# A minibinder for a Yersinia DUF930 protein

On the DUF930 domain-containing protein from Yersinia, the binder covers a helical surface with exposed nonpolar side chains among charged ones, along with neighboring strands that carry aromatic, acidic and basic residues.

Target sequence: MRLPVKHNIWLLLLFVNQLIASEPPPLTAGIQTRIDVAISQLYRAEERQIAIRWDNAKKVSEFICRPAALAEIQSKDFLKADRVFLGDNNQDSLSLTGQYHLTGSGEVRADNIWHDFTFQCDIDPVKGIVTYFNIILLP

Starting binder, 65 residues: VDLSAIDFREEFEPYLPPLREGVKESEGNPAVQELAEITIDSAERGANEQIIGDLVKLLVAARAQ

In silico complex, binder last:
């Protein structure tokens, strides 16, 4: 099979290129800069290496959204909130869309009781700061 | 010490004595000992909980080898 085999090879190459091109886009320059600064402030080189290898959703979650989350939850949902976590080990626990809209699952401790929630975190794409944070408590 | 049972939602202070004992138990395995010492240092300094959790995961994996 001469010409049709060459034609099929071209189709396979297009399919592989499509899979590679489906990778998520990079962060905005403002968001990336704020994350890079936060990582650079970690005390140990080993801590910095761990954070650098996180995916973008986890980096945005830990360095941008989570620092703002506790105060927002305290003001709106739980005055006595003292611990908050966004996402978990499941890859589906965080979703970053449009480079500056983070959604996912999380948990907050208030009065020594943990409450599960879903959340939305919106970020200024230029400044890399949180502009909106809200939770919806799960049953 | 069962390192896989550490609850990263809690403070690490109760886990520091078991981690220090783990350093003694890892004598003769320098990679495991070094990783345990790094984890203890990060926890004692109050580093980011997700990072400490990842260090513990690396420690569990290293001990299984």
């Amino acid at each position: 099979m001469r010409l049709p085999v060459k034609h099929n090879i071209w189709l396979l190459l297009l399919f592989v290129n499509q899979l590679i091109a489906s990778e998520p886009p990079p962060l905005t320059a403002g968001i990336q800069t704020r994350i890079d600064v936060a990582i650079s402030q970690l005390y140990r080189a080993e801590e910095r290496q761990i954070a650098i290898r996180w995916d973008n959703a986890k980096k945005v979650s830990e360095f941008i959204c989570r620092p703002a989350a506790l105060a927002e939850i305290q003001s709106k949902d739980f005055l006595k909130a003292d611990r908050v976590f966004l996402g978990d080990n499941n890859q589906d626990s965080l979703s970053l869309t449009g480079q500056y809209h983070l959604t996912g699952s999380g948990e907050v401790r208030a009065d020594n009781i943990w409450h599960d929630f879903t959340f939305q975190c919106d970020i200024d794409p230029v400044k890399g700061i949180v502009t909106y944070f809200n939770i919806i408590l799960l049953p | 010490v069962d390192l896989s049972a550490i609850d990263f939602r809690e403070e690490f202070e109760p886990y520091l004595p078991p981690l220090r004992e783990g350093v003694k138990e890892s004598e003769g395995n320098p990679a495991v000992q070094e990783l345990a010492e790094i984890t203890i240092d990060s926890a004692e300094r109050g580093a980011n909980e997700q990072i400490i959790g990842d260090l513990v995961k690396l420690l569990v994996a290293a001990r299984a080898q």

The binder meets this surface with an N-terminal loop, helices 2 and 3, and the loop between them. All structures and effects on binding described here come from computation, not experiment. Each step makes one or two replacements in the reference, the best design so far. Residues belong to the binder unless assigned to the target.

## Step 1: D41->Y and S42->E

In helix 2, D41 forms a salt bridge with target R44, and S42 hydrogen-bonds to target E47. With both replaced, the variant is a far poorer predicted binder, and no reliable complex emerges. Tyrosine cannot keep the salt bridge, and glutamate may repel target E47; either could be responsible.

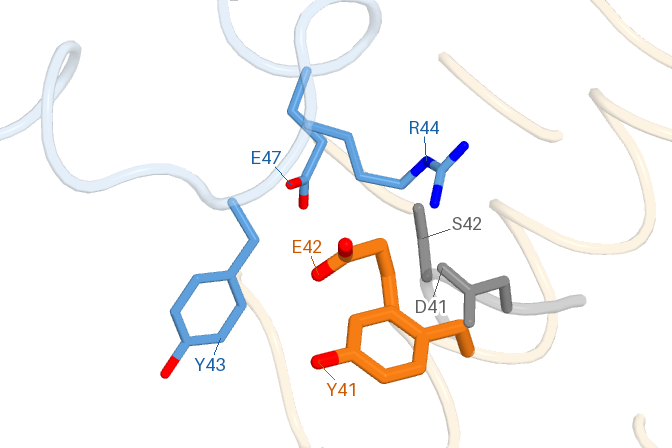
D41->Y and S42->E near target Y43, R44 and E47, with old side chains gray, new ones orange and target residues blue. In every panel, a dashed line is a polar contact in that particular model; some don't hold up in repeat predictions, and the text doesn't count them.

## Step 2: R9->K and A47->I

Loop residue R9 pairs with target E107, lies against target F85 and makes a backbone hydrogen bond to target R83. A47, between helices 2 and 3, only grazes target E47. The pair underperforms badly in silico.

K9 keeps the salt bridge but loses the hydrogen bond, while I47 presses against target E47. The branched side chain may crowd this spot, although the two effects are not separated.

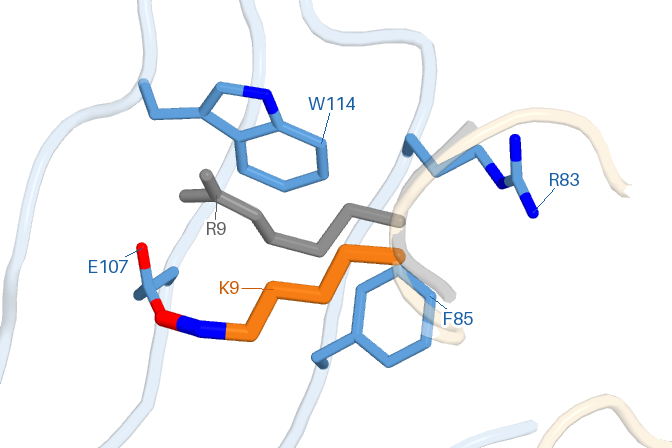
R9->K beside target R83, F85, E107 and W114.

## Step 3: R9->K and E10->Q

The same lysine now accompanies a replacement of E10, the salt-bridge partner of target R109. Predicted affinity is essentially unchanged, and the start remains the reference.

K9 preserves arginine's contacts and also reaches target W114. Q10 trades the salt bridge for a backbone hydrogen bond to target R83. Lysine appears tolerable, which points to A47->I as the likelier problem in step 2.

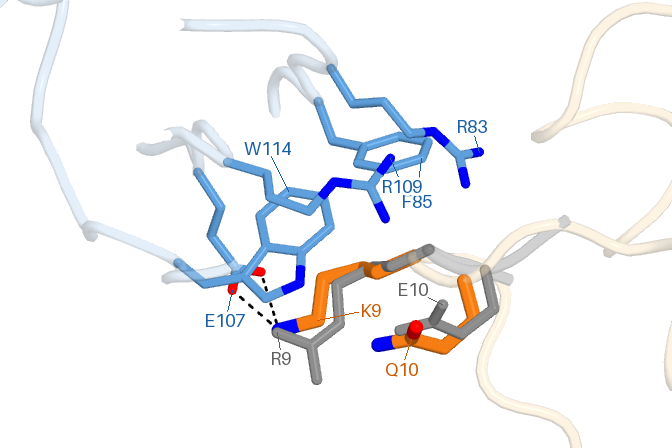
R9->K and E10->Q with target R83, F85, E107, R109 and W114.

## Step 4: N48->R

N48, in the loop before helix 3, hydrogen-bonds to target E62. Arginine here is expected to reduce affinity sharply. The binder can no longer be placed with confidence. Although the new charge complements glutamate, the site probably needs a shorter side chain, or the loop needs asparagine to turn.

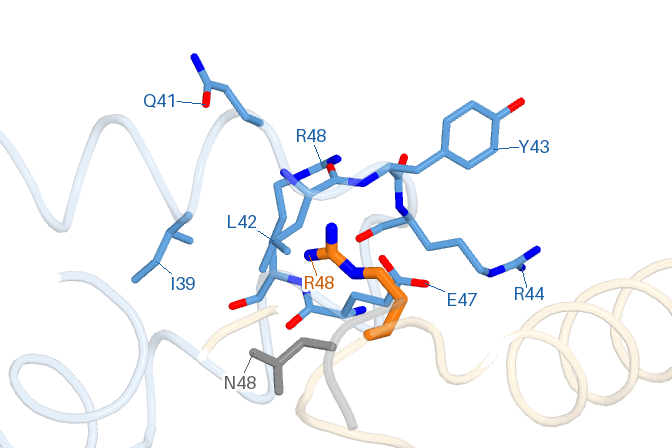
N48->R superimposed on the reference, near target L42, Y43, R44 and E47.

## Step 5: F8->V and N29->R

Both positions lie in loops: F8 brushes target R83 and F85, while N29 has no lasting partner on the target. The variant outperforms the start in silico and becomes the reference.

V8 touches the same residues just as lightly, and R29 gains no steady contact. The contacts do not explain the gain, and neither replacement can be credited alone.

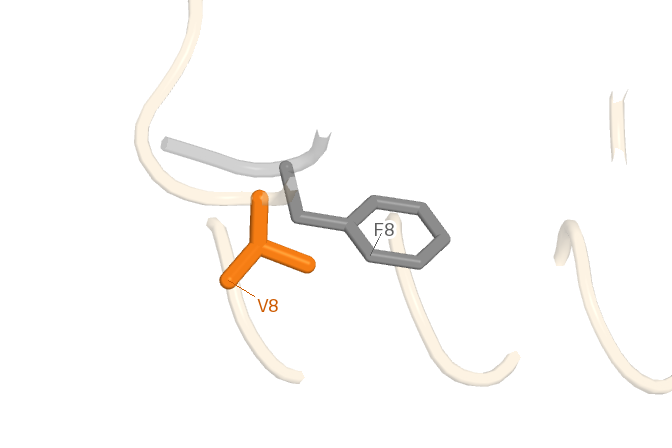
F8->V in superimposed binders, with no target residue close enough to draw.

## Step 6: A31->W and S42->N

In helix 2, A31 skims target V5 and N8, and S42 supplies the hydrogen bond to target E47. A much poorer predicted binder results, with no dependable binding geometry. Tryptophan may be too large, or asparagine may misplace the hydrogen bond. Serine was also lost in step 1, again alongside another change.

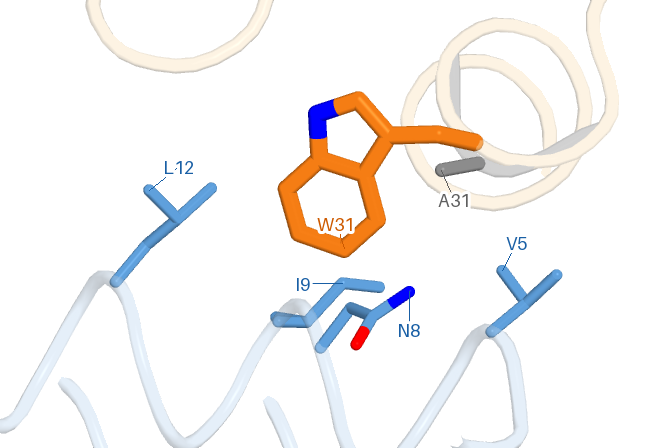
A31->W overlaid on the reference, beside target V5, N8, I9 and L12.

## Step 7: E49->W and L55->R

In helix 3, E49 bridges target R66 and R83 and rests on target F85, while L55 contacts target I50. These replacements are expected to reduce affinity greatly. The modelled complex is too uncertain to interpret, but both changes plausibly hurt: one removes the acid between two arginines, and the other puts charge against a nonpolar side chain.

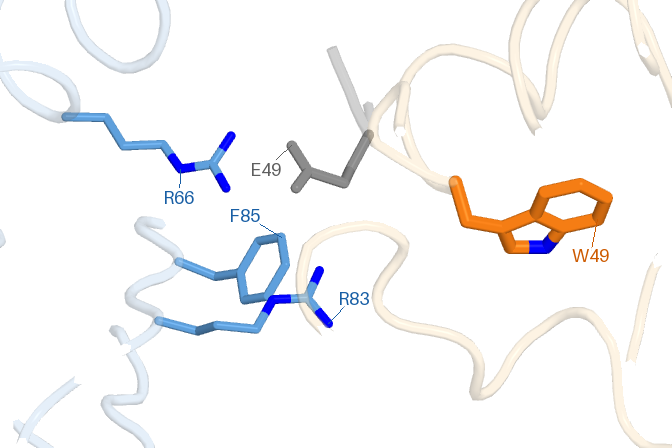
E49->W overlaid on the reference, among target R66, R83 and F85.

## Step 8: I38->R and R45->V

On helix 2, I38 lies against target R44 and E46. R45 contacts target Y43 and pairs with target E47, despite the nearby positive charge of target R44. The variant underperforms by a wide margin in silico and finds no convincing placement. Valine gives up a salt bridge, and R38 may simply move the repulsion with target R44 elsewhere.

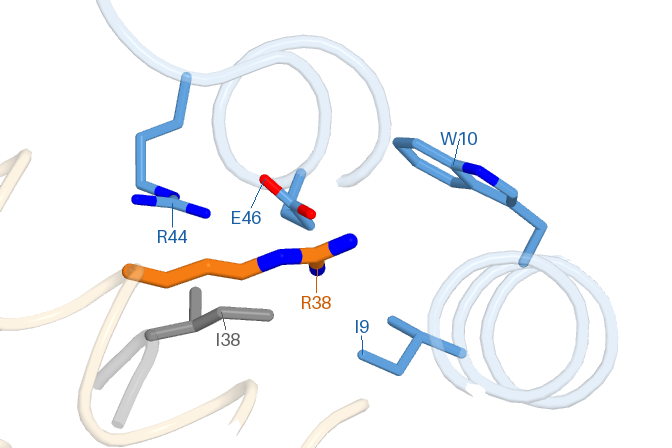
I38->R superimposed on the reference, with target I9, W10, R44 and E46.

## Step 9: L58->K

L58 in helix 3 touches target L13 and I50. Lysine leaves predicted binding about level and is not kept. K58 still meets target I50, probably through its hydrocarbon stem, and its proximity to the like-charged target R53 seems to cost little.

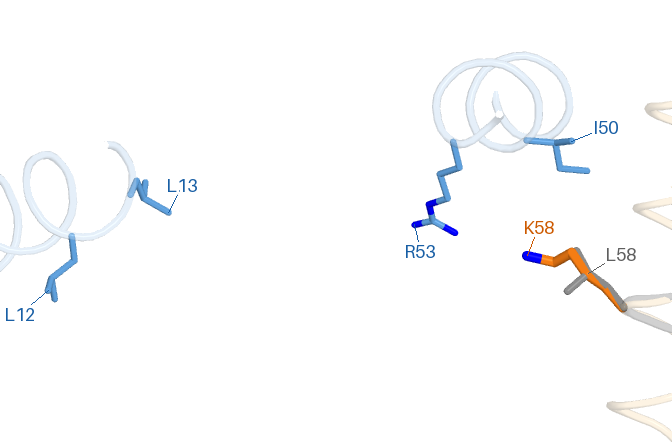
L58->K near target L12, L13, I50 and R53.

## Step 10: R9->D and E11->D

R9 now contacts target R83, F85, E107 and W114, and its loop neighbor E11 forms a salt bridge with target R83. The double aspartate is a far poorer predicted binder. No trustworthy complex is obtained. D9 likely repels target E107, and the shorter D11 may also miss its partner.

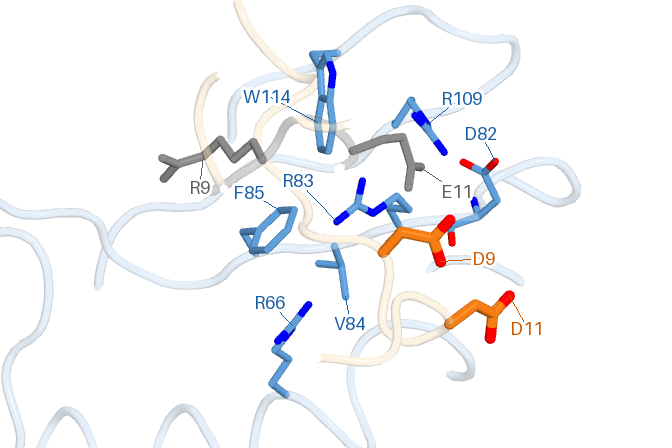
R9->D and E11->D overlaid on the reference, near target R83, F85, R109 and W114.

## Step 11: G22->A

G22 sits in helix 1 and makes no persistent target contact. Alanine is expected to enhance affinity, and it is carried forward.

A22 has no steady contact either, although E10 gains a backbone hydrogen bond to target R83. Alanine favors helices more than glycine does, so it may steady the fold that presents the binding loop.

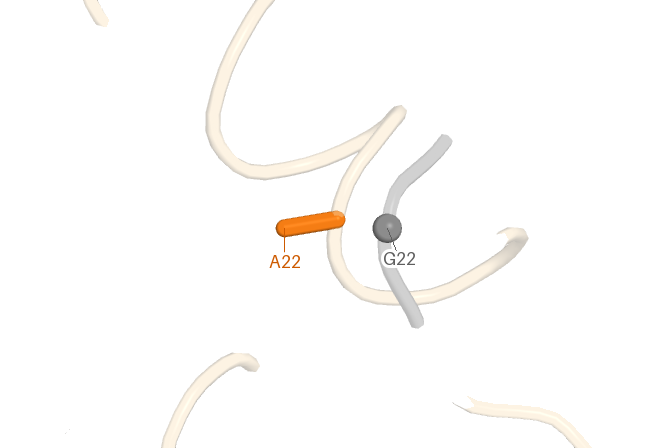
G22->A, with no target residue within drawing distance.

## Step 12: I38->W and L58->D

I38 rests on target R44 and E46, and L58 on target I50. In silico, this combination underperforms severely.

W38 keeps the same partners, but D58 hardly reaches target I50. Farther away, R9 loses its hydrogen bond to target R83 and its packing against target E107 and W114. The bulky ring, or a short acid facing a nonpolar surface, may shift the whole binder.

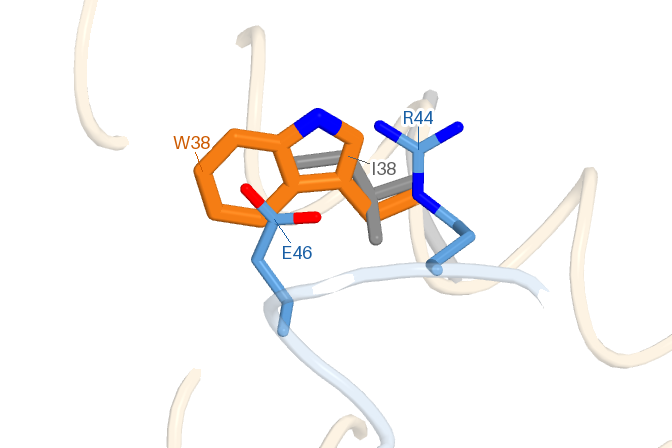
I38->W against target R44 and E46.

## Step 13: F12->P and Q50->A

Loop residue F12 has no stable target contact, whereas Q50 in helix 3 lies against target W54, K58 and E62. The variant is a better predicted binder and takes over as the reference.

A50 retains contact with target W54 and E62, P12 gains no steady partner, and E10 loses its backbone hydrogen bond. These contacts do not account for the gain. Proline might stiffen the loop, or alanine stabilize the helix.

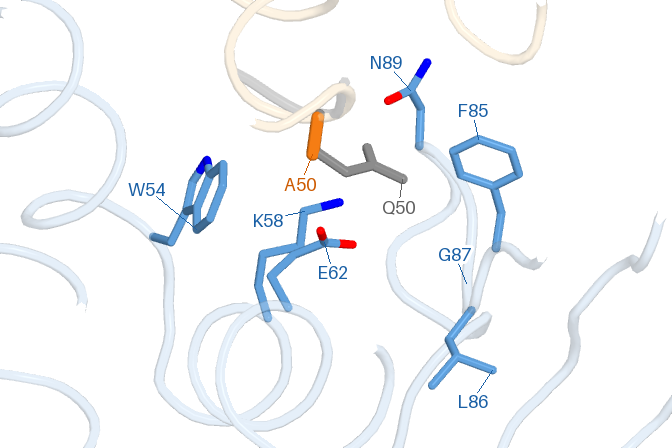
Q50->A near target W54, K58 and E62.

## Step 14: P14->T and A50->Q

P14 in helix 1 has no regular target partner, and A50, beside target W54 and E62, returns to glutamine. Computed binding stays about the same, so the reference stands.

Q50 hydrogen-bonds to target K58, while E10 loses its links to target R109 and W114. Gains and losses may cancel, and alanine does not appear essential at position 50.

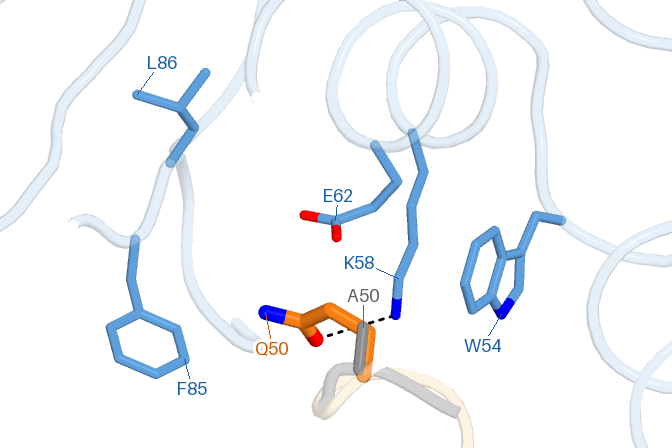
A50->Q with target W54, K58, E62, F85 and L86.

## Step 15: R9->I and E49->M

R9 pairs with target E107, and E49 with target R66 and R83. Making both nonpolar is expected to reduce affinity steeply.

I9 only grazes target F85, M49 has no steady contact, and E10 loses its salt bridge. New contacts from D7 to target N89 and from V8 to target D88 suggest that the loop slips without these charge pairs.

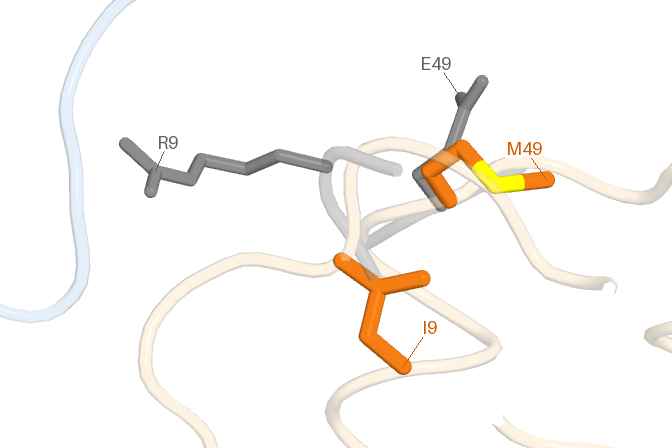
R9->I and E49->M in superimposed binders, with no target residue near enough to show.

## Step 16: R9->V and E11->W

In the N-terminal loop, R9 forms its salt bridge with target E107, and E11 now pairs with target R109. This variant underperforms the reference in silico.

V9 still lies against target F85 and W114, and W11 leans on target R83, but both salt bridges and the backbone hydrogen bond from position 9 are gone. Packing apparently makes up only part of the loss.

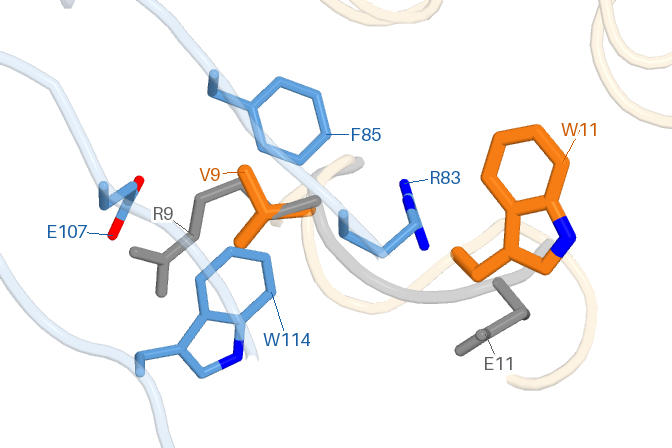
R9->V and E11->W in superimposed binders, near target R83, F85, E107 and W114.

## What this target wants from a binder

The best design comes from step 13 and carries F8->V, F12->P, G22->A, N29->R and Q50->A. It is a far better predicted binder than the start, with a confidently modelled interface.

Final sequence: VDLSAIDVREEPEPYLPPLREAVKESEGRPAVQELAEITIDSAERGANEAIIGDLVKLLVAARAQ

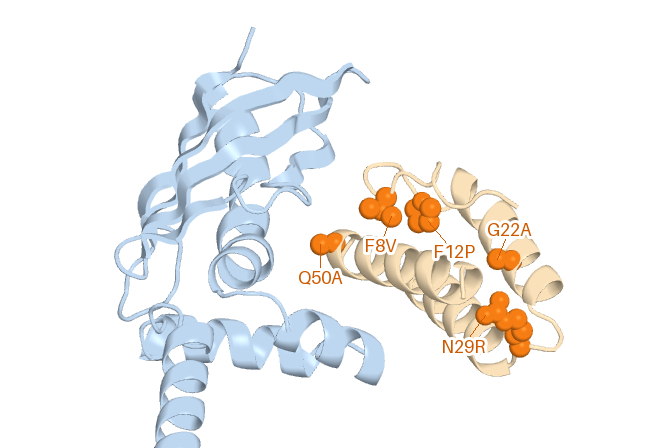
The final complex, with the target pale blue, the binder pale orange and side chains that differ from the start as orange spheres.

Around the target's strands, the predictions favor complementary charge. Position 9 suits a long, positive side chain that reaches target E107 across target F85 and W114. An acid at 49 meets target R66 and R83, and acids at 10 and 11 face target R109, although E10 appears replaceable.

On the helical surface, the favored designs keep nonpolar I51 and L55 against target I50, with I38 beside target R44 and E46. Polar contacts surround them: D41 to target R44, S42 and R45 to target E47, N48 to target E62, D54 to target W54 and K57 to target N89. Positions 51, 54 and 57 are untested, and most others change only in pairs.

The predictions disfavor arginine at 48 and combinations that remove the charges at 9 or 49, or add bulk at 38, 42 or 47. They favor keeping the central contacts while adjusting the supporting fold, most clearly with alanine at 22.